# A nanobody interface on endoribonuclease L-PSP

The target is endoribonuclease L-PSP from Geoglobus acetivorans: MKRINSEDVPKAGPYSHAVEAGKLIFLSGQIPPDDVKNAEFEEKVEKTLKNVGKILASAGADFSQVVKVTVYLRDVSKFGRFNEIYRQYFPHEPARSVVEVSALPKDAELMIEVIALKED

The starting binder is a nanobody (VHH): QVQLVESGGGLVQAEGSLRLSCLVSGDISSKYILGWYRQAPGKQREFVARIMANGDTAYADSVRGRFTISKDNSKKTLYLQMGSLQPEDTAVYYCRLVTKNRYWGQGTQVTVSS

Predicted complex (target, then binder):
């Protein structure tokens, strides 16, 4: 088991950004960074995905190696707006769950977690 | 059908530079990820760099600051500018395109002598 942390993504708790176990890479859920907390929903989604990308790169992987995405939204009525950004990062259409939640850390509007597969 | 053809590999001295090209032929989606991967003898294929259709780039930690990925949409060509090459960079380099489908090139050999 290998713990992975990106120097470019904030870490605010007792967790790793990612853990590699066998062929799988498990990323901790990412919320929008503080510098966009007053931004439009679309910018929050974009910056969250960019941080996911930085963690993937530190794990020696890329978005194209993601096999499962789990999306937590405070407001599922924004699902369509979320998809417009999302599809740019996941042209390969990995498995996905999207759920509405009553609360997220730091009063975040969304959280994204992914599982990636090491390249064979 | 989509095809990827790499070129620009070869033998180079340590600290040298090399530019790889990958010609992308065929119709591709407006949403895609283009990238470079490499495989050294006896090792797993590993991520090197990628560029998305919107221009966003990312690099493996081992090459960040030394390699630059770019694309020329008019020539349908992906590039990897490799600088400060070291023997550890010796590998077969593969171009990869991901849309709904995954496409690989044949690979091009890069050998860095000490």
């Amino acid at each position: 088991m290998k713990r992975i942390n990106s120097e470019d993504v904030p870490k605010a708790g007792p967790y790793s950004h990612a853990v590699e176990a066998g062929k799988l890479i498990f990323l901790s859920g990412q919320i929008p960074p503080d510098d966009v907390k007053n931004a439009e929903f679309e910018e929050k989604v974009e910056k969250t995905l960019k941080n996911v990308g930085k963690i993937l790169a530190s794990a020696g992987a890329d978005f194209s190696q993601v096999v499962k995405v789990t999306v937590y939204l405070r407001d599922v009525s924004k699902f369509g707006r979320f998809n417009e950004i999302y599809r740019q990062y996941f042209p390969h259409e990995p498995a996905r769950s999207v759920v509405e939640v009553s609360a997220l850390p730091k009063d975040a509007e969304l959280m994204i977690e992914v599982i990636a597969l090491k390249e064979d | 059908q989509v095809q990827l053809v790499e070129s620009g590999g070869g033998l180079v001295q340590a600290e040298g530079s090399l530019r790889l090209s990958c010609l992308v032929s065929g119709d591709i989606s407006s949403k895609y990820i283009l990238g470079w991967y490499r495989q050294a003898p006896g090792k797993q294929r590993e991520f090197v760099a990628r560029i998305m259709a919107n221009g966003d780039t990312a690099y493996a930690d081992s090459v960040r600051g030394r390699f630059t990925i770019s694309k020329d949409n008019s020539k349908k060509t992906l590039y990897l500018q490799m600088g400060s090459l070291q023997p550890e960079d010796t590998a077969v380099y593969y171009c990869r395109l991901v849309t709904k489908n995954r496409y690989w090139g044949q690979g091009t050999q890069v050998t860095v002598s000490s």

## The site

The target offers a largely helical surface with two loop segments, G60 to D62 and P91 to E93. In the starting binder, I33 of CDR1 rests against target F63, S64 and P91. From CDR2, R50 forms a salt bridge with target D62 and M52 leans on target Y89. CDR3 runs along target P91 to E93, while framework residues F47 and Y37 meet target A57 to D62 and Q65, respectively.

Numbering is sequential along each chain, not by an antibody scheme. All structures and binding effects here are computed, and none is measured. Every mutation is in the binder, and each variant is built on and compared with the reference, the best design up to that point.

## The rim from target R87 to E93

Bearing N54→S and R96→G, the binder is predicted to bind much less strongly. Both original side chains are peripheral: N54 grazes target Q88 and Y89, and R96 grazes target S64 and Q65. The variant has no reliable pose, and such light contacts do not explain why. Glycine may loosen the base of CDR3, but the two mutations cannot be separated.

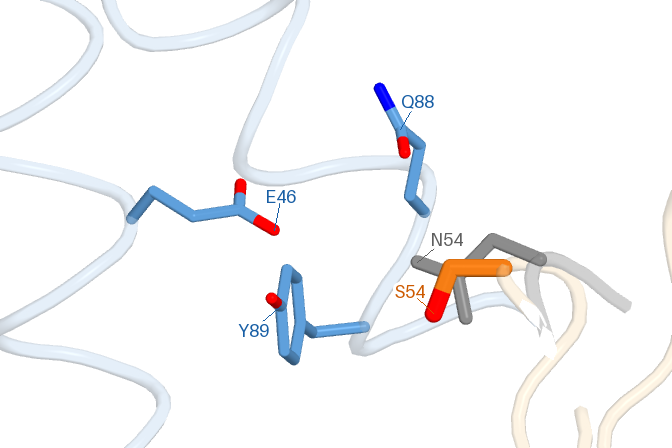
N54→S, laid onto the earlier design's pose near target E46, Q88 and Y89, with the old side chain gray, the new one orange and target residues blue. The close-ups each come from a single predicted structure, whose polar contacts are dashed; the text follows the consensus of the predictions, so the two can differ.

K31→P leaves the predicted hold on the target tighter. Lysine lies against target R87, whereas proline keeps that contact and also meets target Q88 and P91. A compact ring probably suits this spot better than a positive side chain beside an arginine, and it may stiffen CDR1. The gain comes despite a lost backbone hydrogen bond between binder K100 and target P91. This variant becomes the reference.

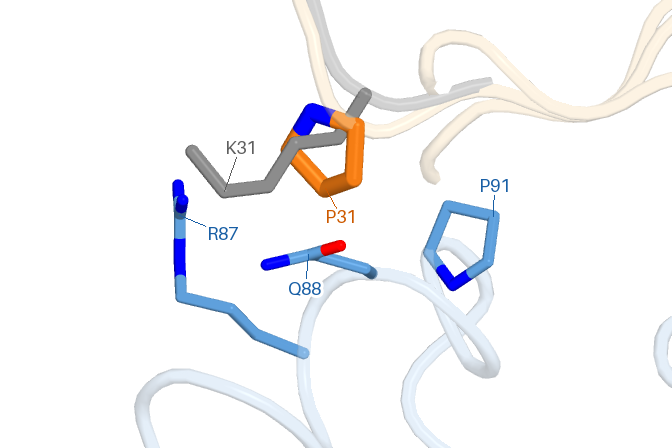
K31→P beside target R87, Q88 and P91.

Relative to the reference, R96→S with K100→W seems in the model to strongly disfavor complex formation. Binder R96 now hydrogen-bonds to target S64 and pairs with target E119, while K100 pairs with target E93. Neither replacement can form a salt bridge, and no dependable pose emerges. Losing positive charge opposite acidic residues is a plausible cause, and P31 remains the only mutation kept.

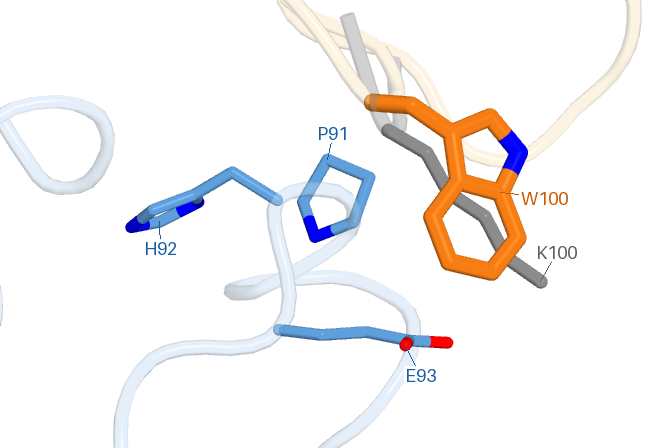
K100→W near target P91, H92 and E93.

## Around target D62 and the CDR3 edge

With R50→K and R102→H, the binder is expected to bind far more weakly. In the reference, R50 lies across target D62 and F63 and forms a salt bridge with D62, while R102 pairs with target E119. The variant cannot be placed with confidence. Lysine keeps the charge but lacks arginine's flat, branched tip, which may matter, although histidine also weakens the charge at position 102.

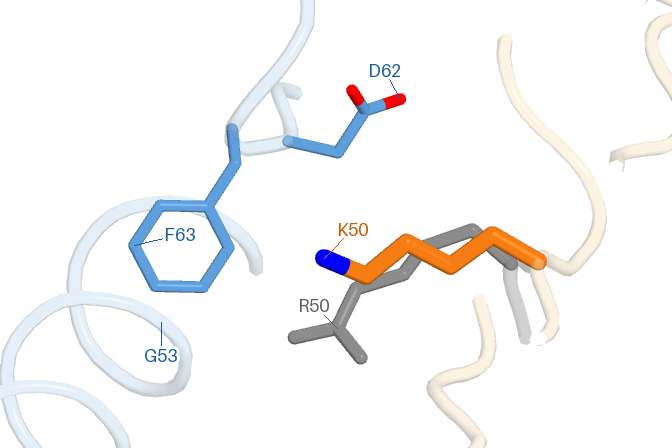
R50→K near target G53, D62 and F63.

R50→H together with V98→Y leaves the modelled hold much looser. Histidine is shorter than arginine and mostly neutral, a poor substitute opposite target D62. Binder V98 sits against target S64 and H92, where a tyrosine may be too large. Either could account for the absence of a credible pose.

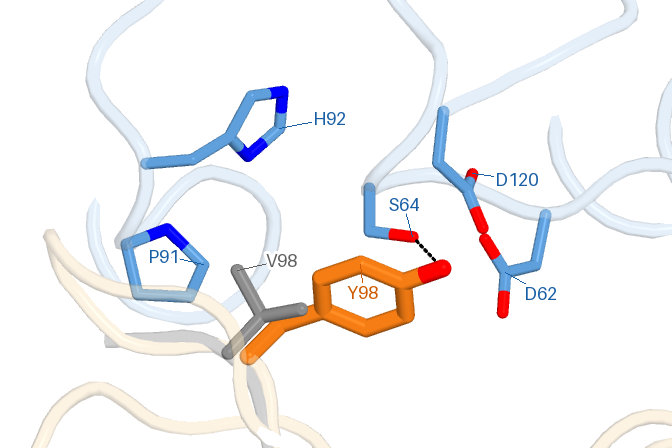
V98→Y among target D62, S64, P91, H92 and D120.

Y59→F with K100→F is predicted to disfavor the complex. Binder position 59 only brushes target A57, with or without its hydroxyl. F100 still lies against target E93 but cannot make lysine's salt bridge, the likelier source of the loss. Nearby, binder Y37 and R96 let go of target E119, while R102 picks up target D120.

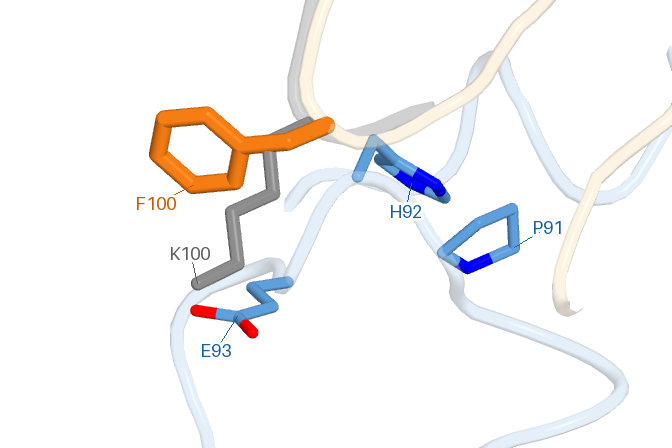
K100→F beside target P91, H92 and E93.

Bearing S29→P, the binder has about the same predicted binding strength. Neither serine nor proline makes a lasting contact with the target, so this part of CDR1 appears to tolerate a rigid residue without profiting from it. The mutation is not kept.

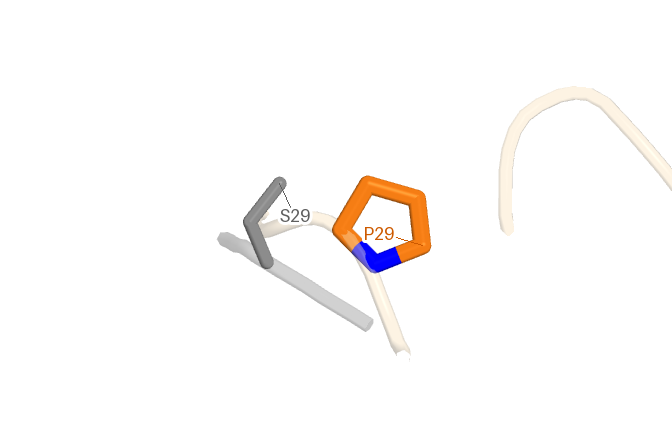
S29→P, with no target residue close enough to be drawn.

I33→P and R50→S leave the computed hold far looser. Proline keeps isoleucine's contact with target P91 but loses target S64. Serine hardly reaches target D62, giving up both the salt bridge and target F63. Binder P31 also slips off target R87 and P91. New hydrogen bonds, from binder Y37 to target D62 and binder N54 to target Y89, apparently cannot make up for a hollowed center.

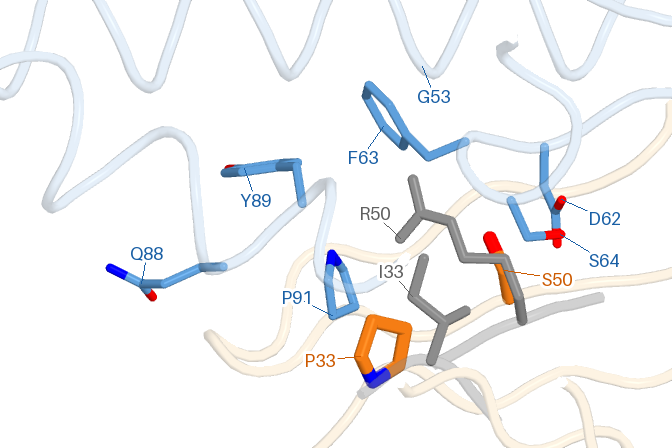
I33→P and R50→S near target D62, F63, S64 and P91.

## CDR2 beside target Y89

Relative to the reference, M52→L with G55→D is predicted to favor complex formation. Methionine lies against target Q88 and Y89, while leucine contacts target F63 and Y89, a pair of aromatic rings well suited to a less flexible hydrophobic side chain. Position 55 makes no stable contact before or after, though it could influence the loop's shape, so neither mutation earns sole credit. Target D62 exchanges its salt bridge with binder R50 for one with R96, and gains a hydrogen bond from binder Y37. Both mutations enter the reference.

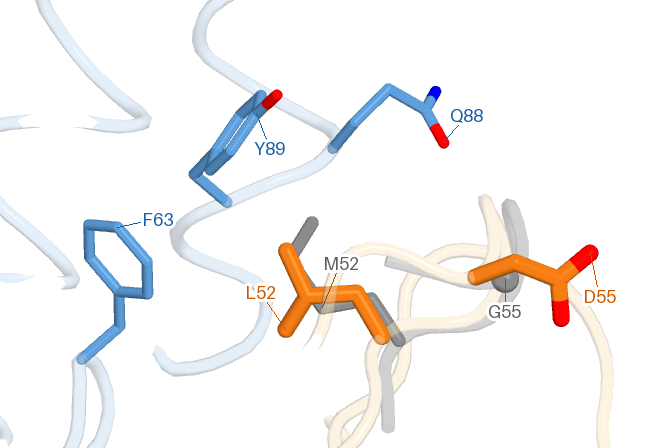
M52→L and G55→D near target F63, Q88 and Y89.

Carrying L52→I and D56→E, the binder is expected to bind less strongly. Isoleucine, which branches closer to the backbone, keeps target Y89 but loses target F63. Binder D56 rests against target K50, whereas the longer glutamate only skims that lysine and target Y89. Both mutations preserve the chemistry, so a poorer fit is the likely cause.

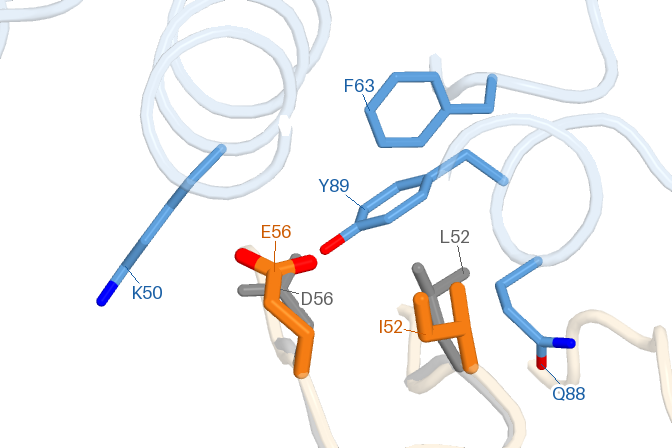
L52→I and D56→E near target K50, F63, Q88 and Y89.

P31→K with D55→G, restoring two starting residues, loosens the predicted hold. Lysine again touches only target R87, giving up proline's contacts with target Q88 and P91, while position 55 stays clear of the target. This agrees with the earlier benefit of proline alone, but leaves the contribution of D55 unresolved.

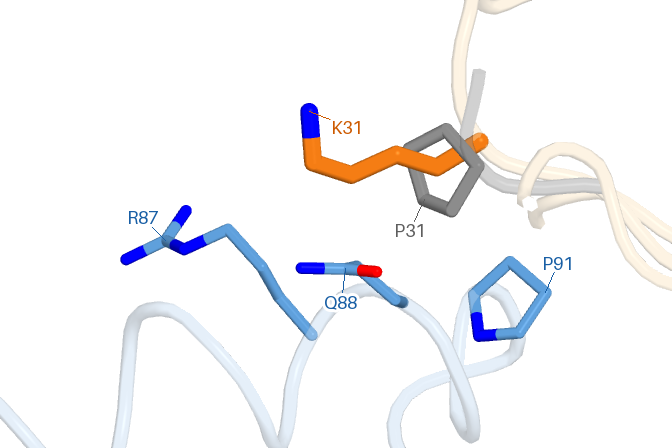
P31→K beside target R87, Q88 and P91.

D56→K with A58→G seems, by computation, to favor the complex. Position 56 leaves target K50 and lightly touches target E46 and Y89, and position 58 loses its faint contacts with target G53 and A57. Elsewhere, binder R50 regains its salt bridge with target D62, and binder Y37 moves its hydrogen bond from target D62 to S64. The binder may be settling more favorably, even though its D61 approaches the like-charged target D8. The local contacts alone do not explain the gain, and the pair is carried forward as the new reference.

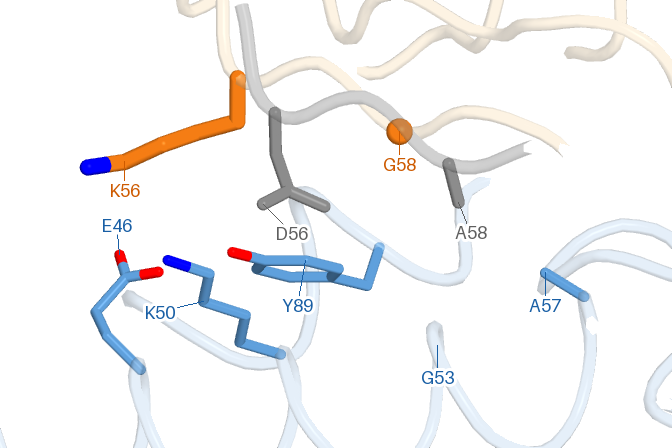
D56→K and A58→G near target E46, K50, G53, A57 and Y89.

## The surfaces facing target S64, Q88 and P91

Bearing S30→R, the binder is predicted to bind with essentially unchanged strength. Serine only grazes target Q88, and arginine finds no consistent partner, so the added charge seems to go unused. The reference keeps serine.

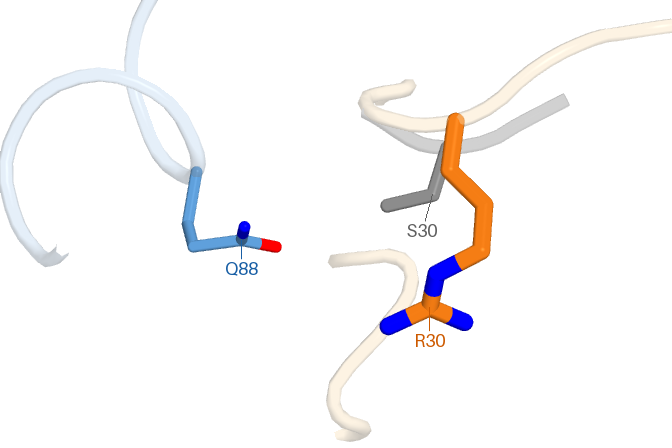
S30→R near target Q88.

S30→V and R102→Q leave the modelled hold about as it was. Valine gives up the faint contact with target Q88. Binder R102 has no regular partner in this reference, and glutamine merely brushes target S64. Both positions appear to have little at stake, and neither mutation is adopted.

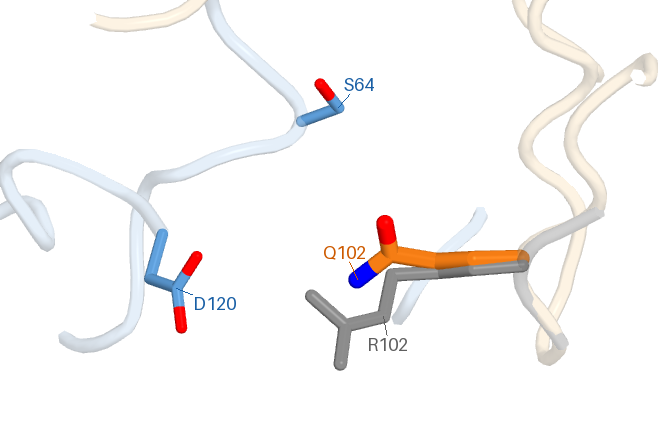
R102→Q near target S64 and D120.

Relative to the reference, L52→F is predicted to strongly disfavor complex formation. Leucine now lies against target Q88 and Y89, and so does phenylalanine, but the surroundings change. Binder I33 shifts from target S64 to Y89, and binder Y37 trades its hydrogen bonds with target S64 and Q65 for one with target D62. As this is a single mutation, the ring is responsible, probably because its bulk pushes the binder out of register.

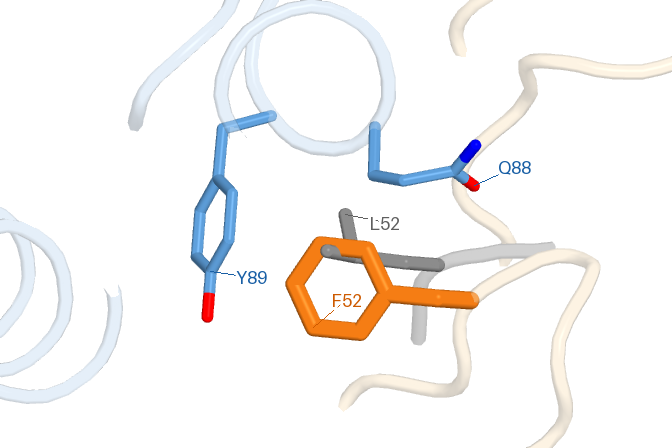
L52→F beside target Q88 and Y89.

With Y32→N and R50→G, the binder is expected to bind much less strongly. Tyrosine only skims target Q88 and P91, and asparagine retains the touch on P91. The larger change is at position 50, where glycine gives up all contact with target D62 and F63. Binder Y37 takes up a hydrogen bond to target D62, which seems a poor replacement for the arginine.

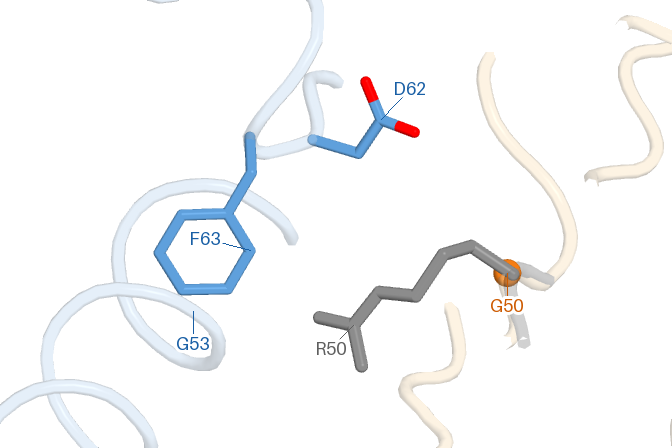
R50→G near target G53, D62 and F63.

S30→E with Y32→G leaves the predicted hold looser. Both positions lose their light contact with target Q88. Binder P31, between them, comes away from target R87 and P91, and binder F47 leaves target A57. The tyrosine may brace CDR1 so that proline stays seated, although an effect of the glutamate cannot be excluded.

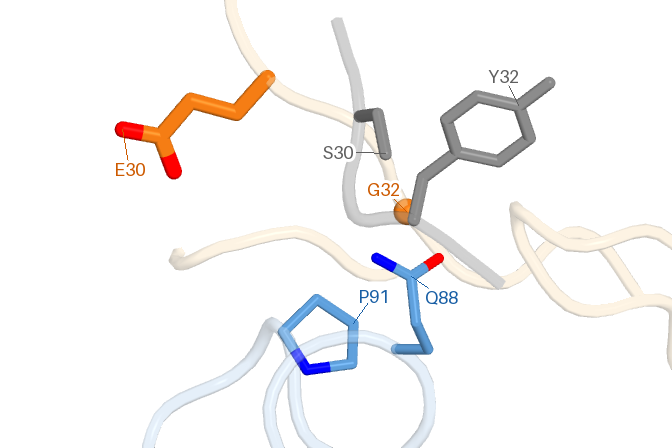
Y32→G and S30→E near target Q88 and P91.

S30→R with Y32→F seems to leave predicted complex formation unaffected. Arginine again makes no lasting contact, and phenylalanine skims target Q88 and P91 just as tyrosine does. The hydroxyl therefore looks dispensable, which fits the idea that the ring supports the loop. The reference is unchanged.

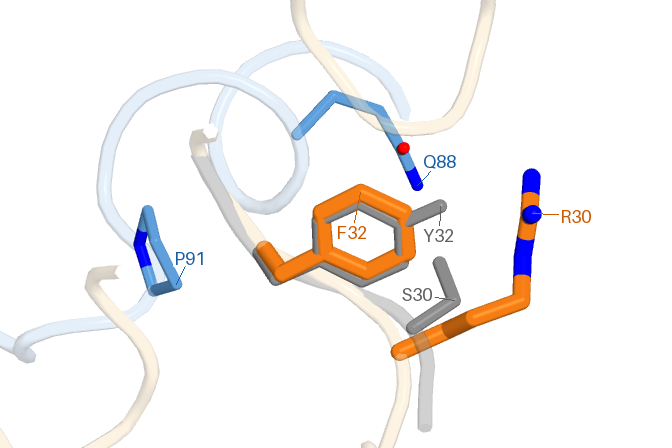
Y32→F and S30→R near target Q88 and P91.

Bearing I33→L and K100→L, the binder is predicted to bind far less strongly. Isoleucine sits against target S64 and P91, whereas leucine only brushes target F63 and P91. L100 stays against target E93 without a salt bridge, and binder R50 also loses its pairing with target D62. A poorer central fit and the missing charge may both contribute, and the variant is set aside.

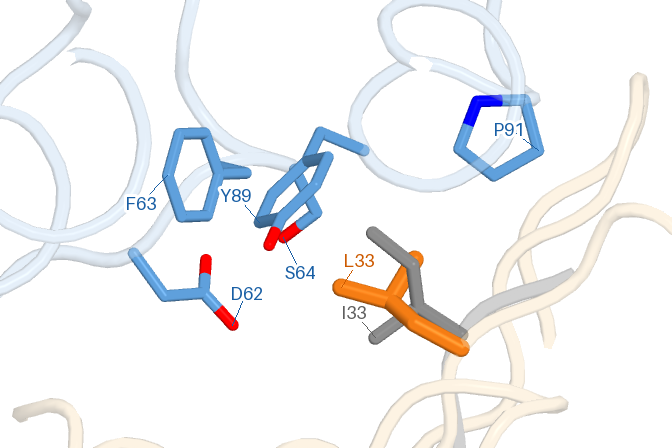
I33→L among target D62, F63, S64, Y89 and P91.

## The assembled interface

The best design carries K31→P, M52→L, G55→D, D56→K and A58→G. It has a confidently modelled interface and is predicted to bind much more strongly than the starting nanobody.

Its sequence is: QVQLVESGGGLVQAEGSLRLSCLVSGDISSPYILGWYRQAPGKQREFVARILANDKTGYADSVRGRFTISKDNSKKTLYLQMGSLQPEDTAVYYCRLVTKNRYWGQGTQVTVSS

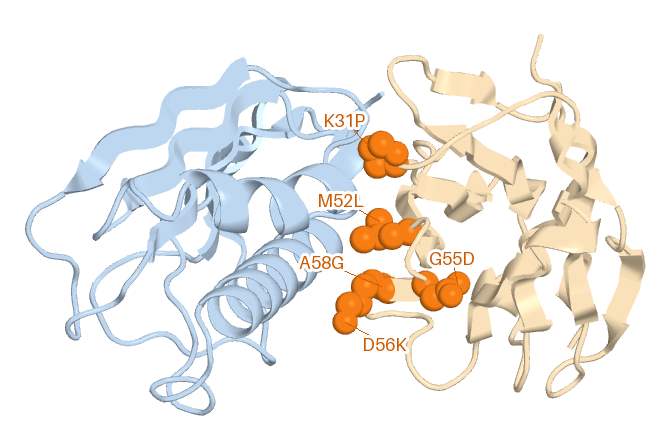
The whole final complex, with the target pale blue, the binder pale orange and side chains that differ from the start shown as orange spheres.

## What this target wants

The predictions favor compact, closely fitted hydrophobic side chains on the binder: proline at 31 against target R87 and P91, isoleucine at 33 against target S64 and P91, and leucine at 52 against target Q88 and Y89. Only the proline's benefit is shown in isolation. An aromatic residue at 32 appears useful as support, and D55, K56 and G58 are favored only in the combinations tried.

The predictions also favor positive side chains opposite the target's acids, with R50 at target D62 and K100 at target E93, along with R96, which hydrogen-bonds to target S64. Every variant replacing one of these fares worse, though always with a second mutation present.

The rest of the modelled interface is carried by binder Y37 at target S64 and Q65, F47 at target A57, A61 and D62, R64 at target D8, and V98 and the T99 backbone at target H92. These contacts are worth preserving, though none is tested alone. Binder positions 29, 30 and 102 tolerate some changes without predicted gain. The results argue against phenylalanine at 52, against replacing R50 even with lysine, against removing the charge at 100, and against reshaping I33.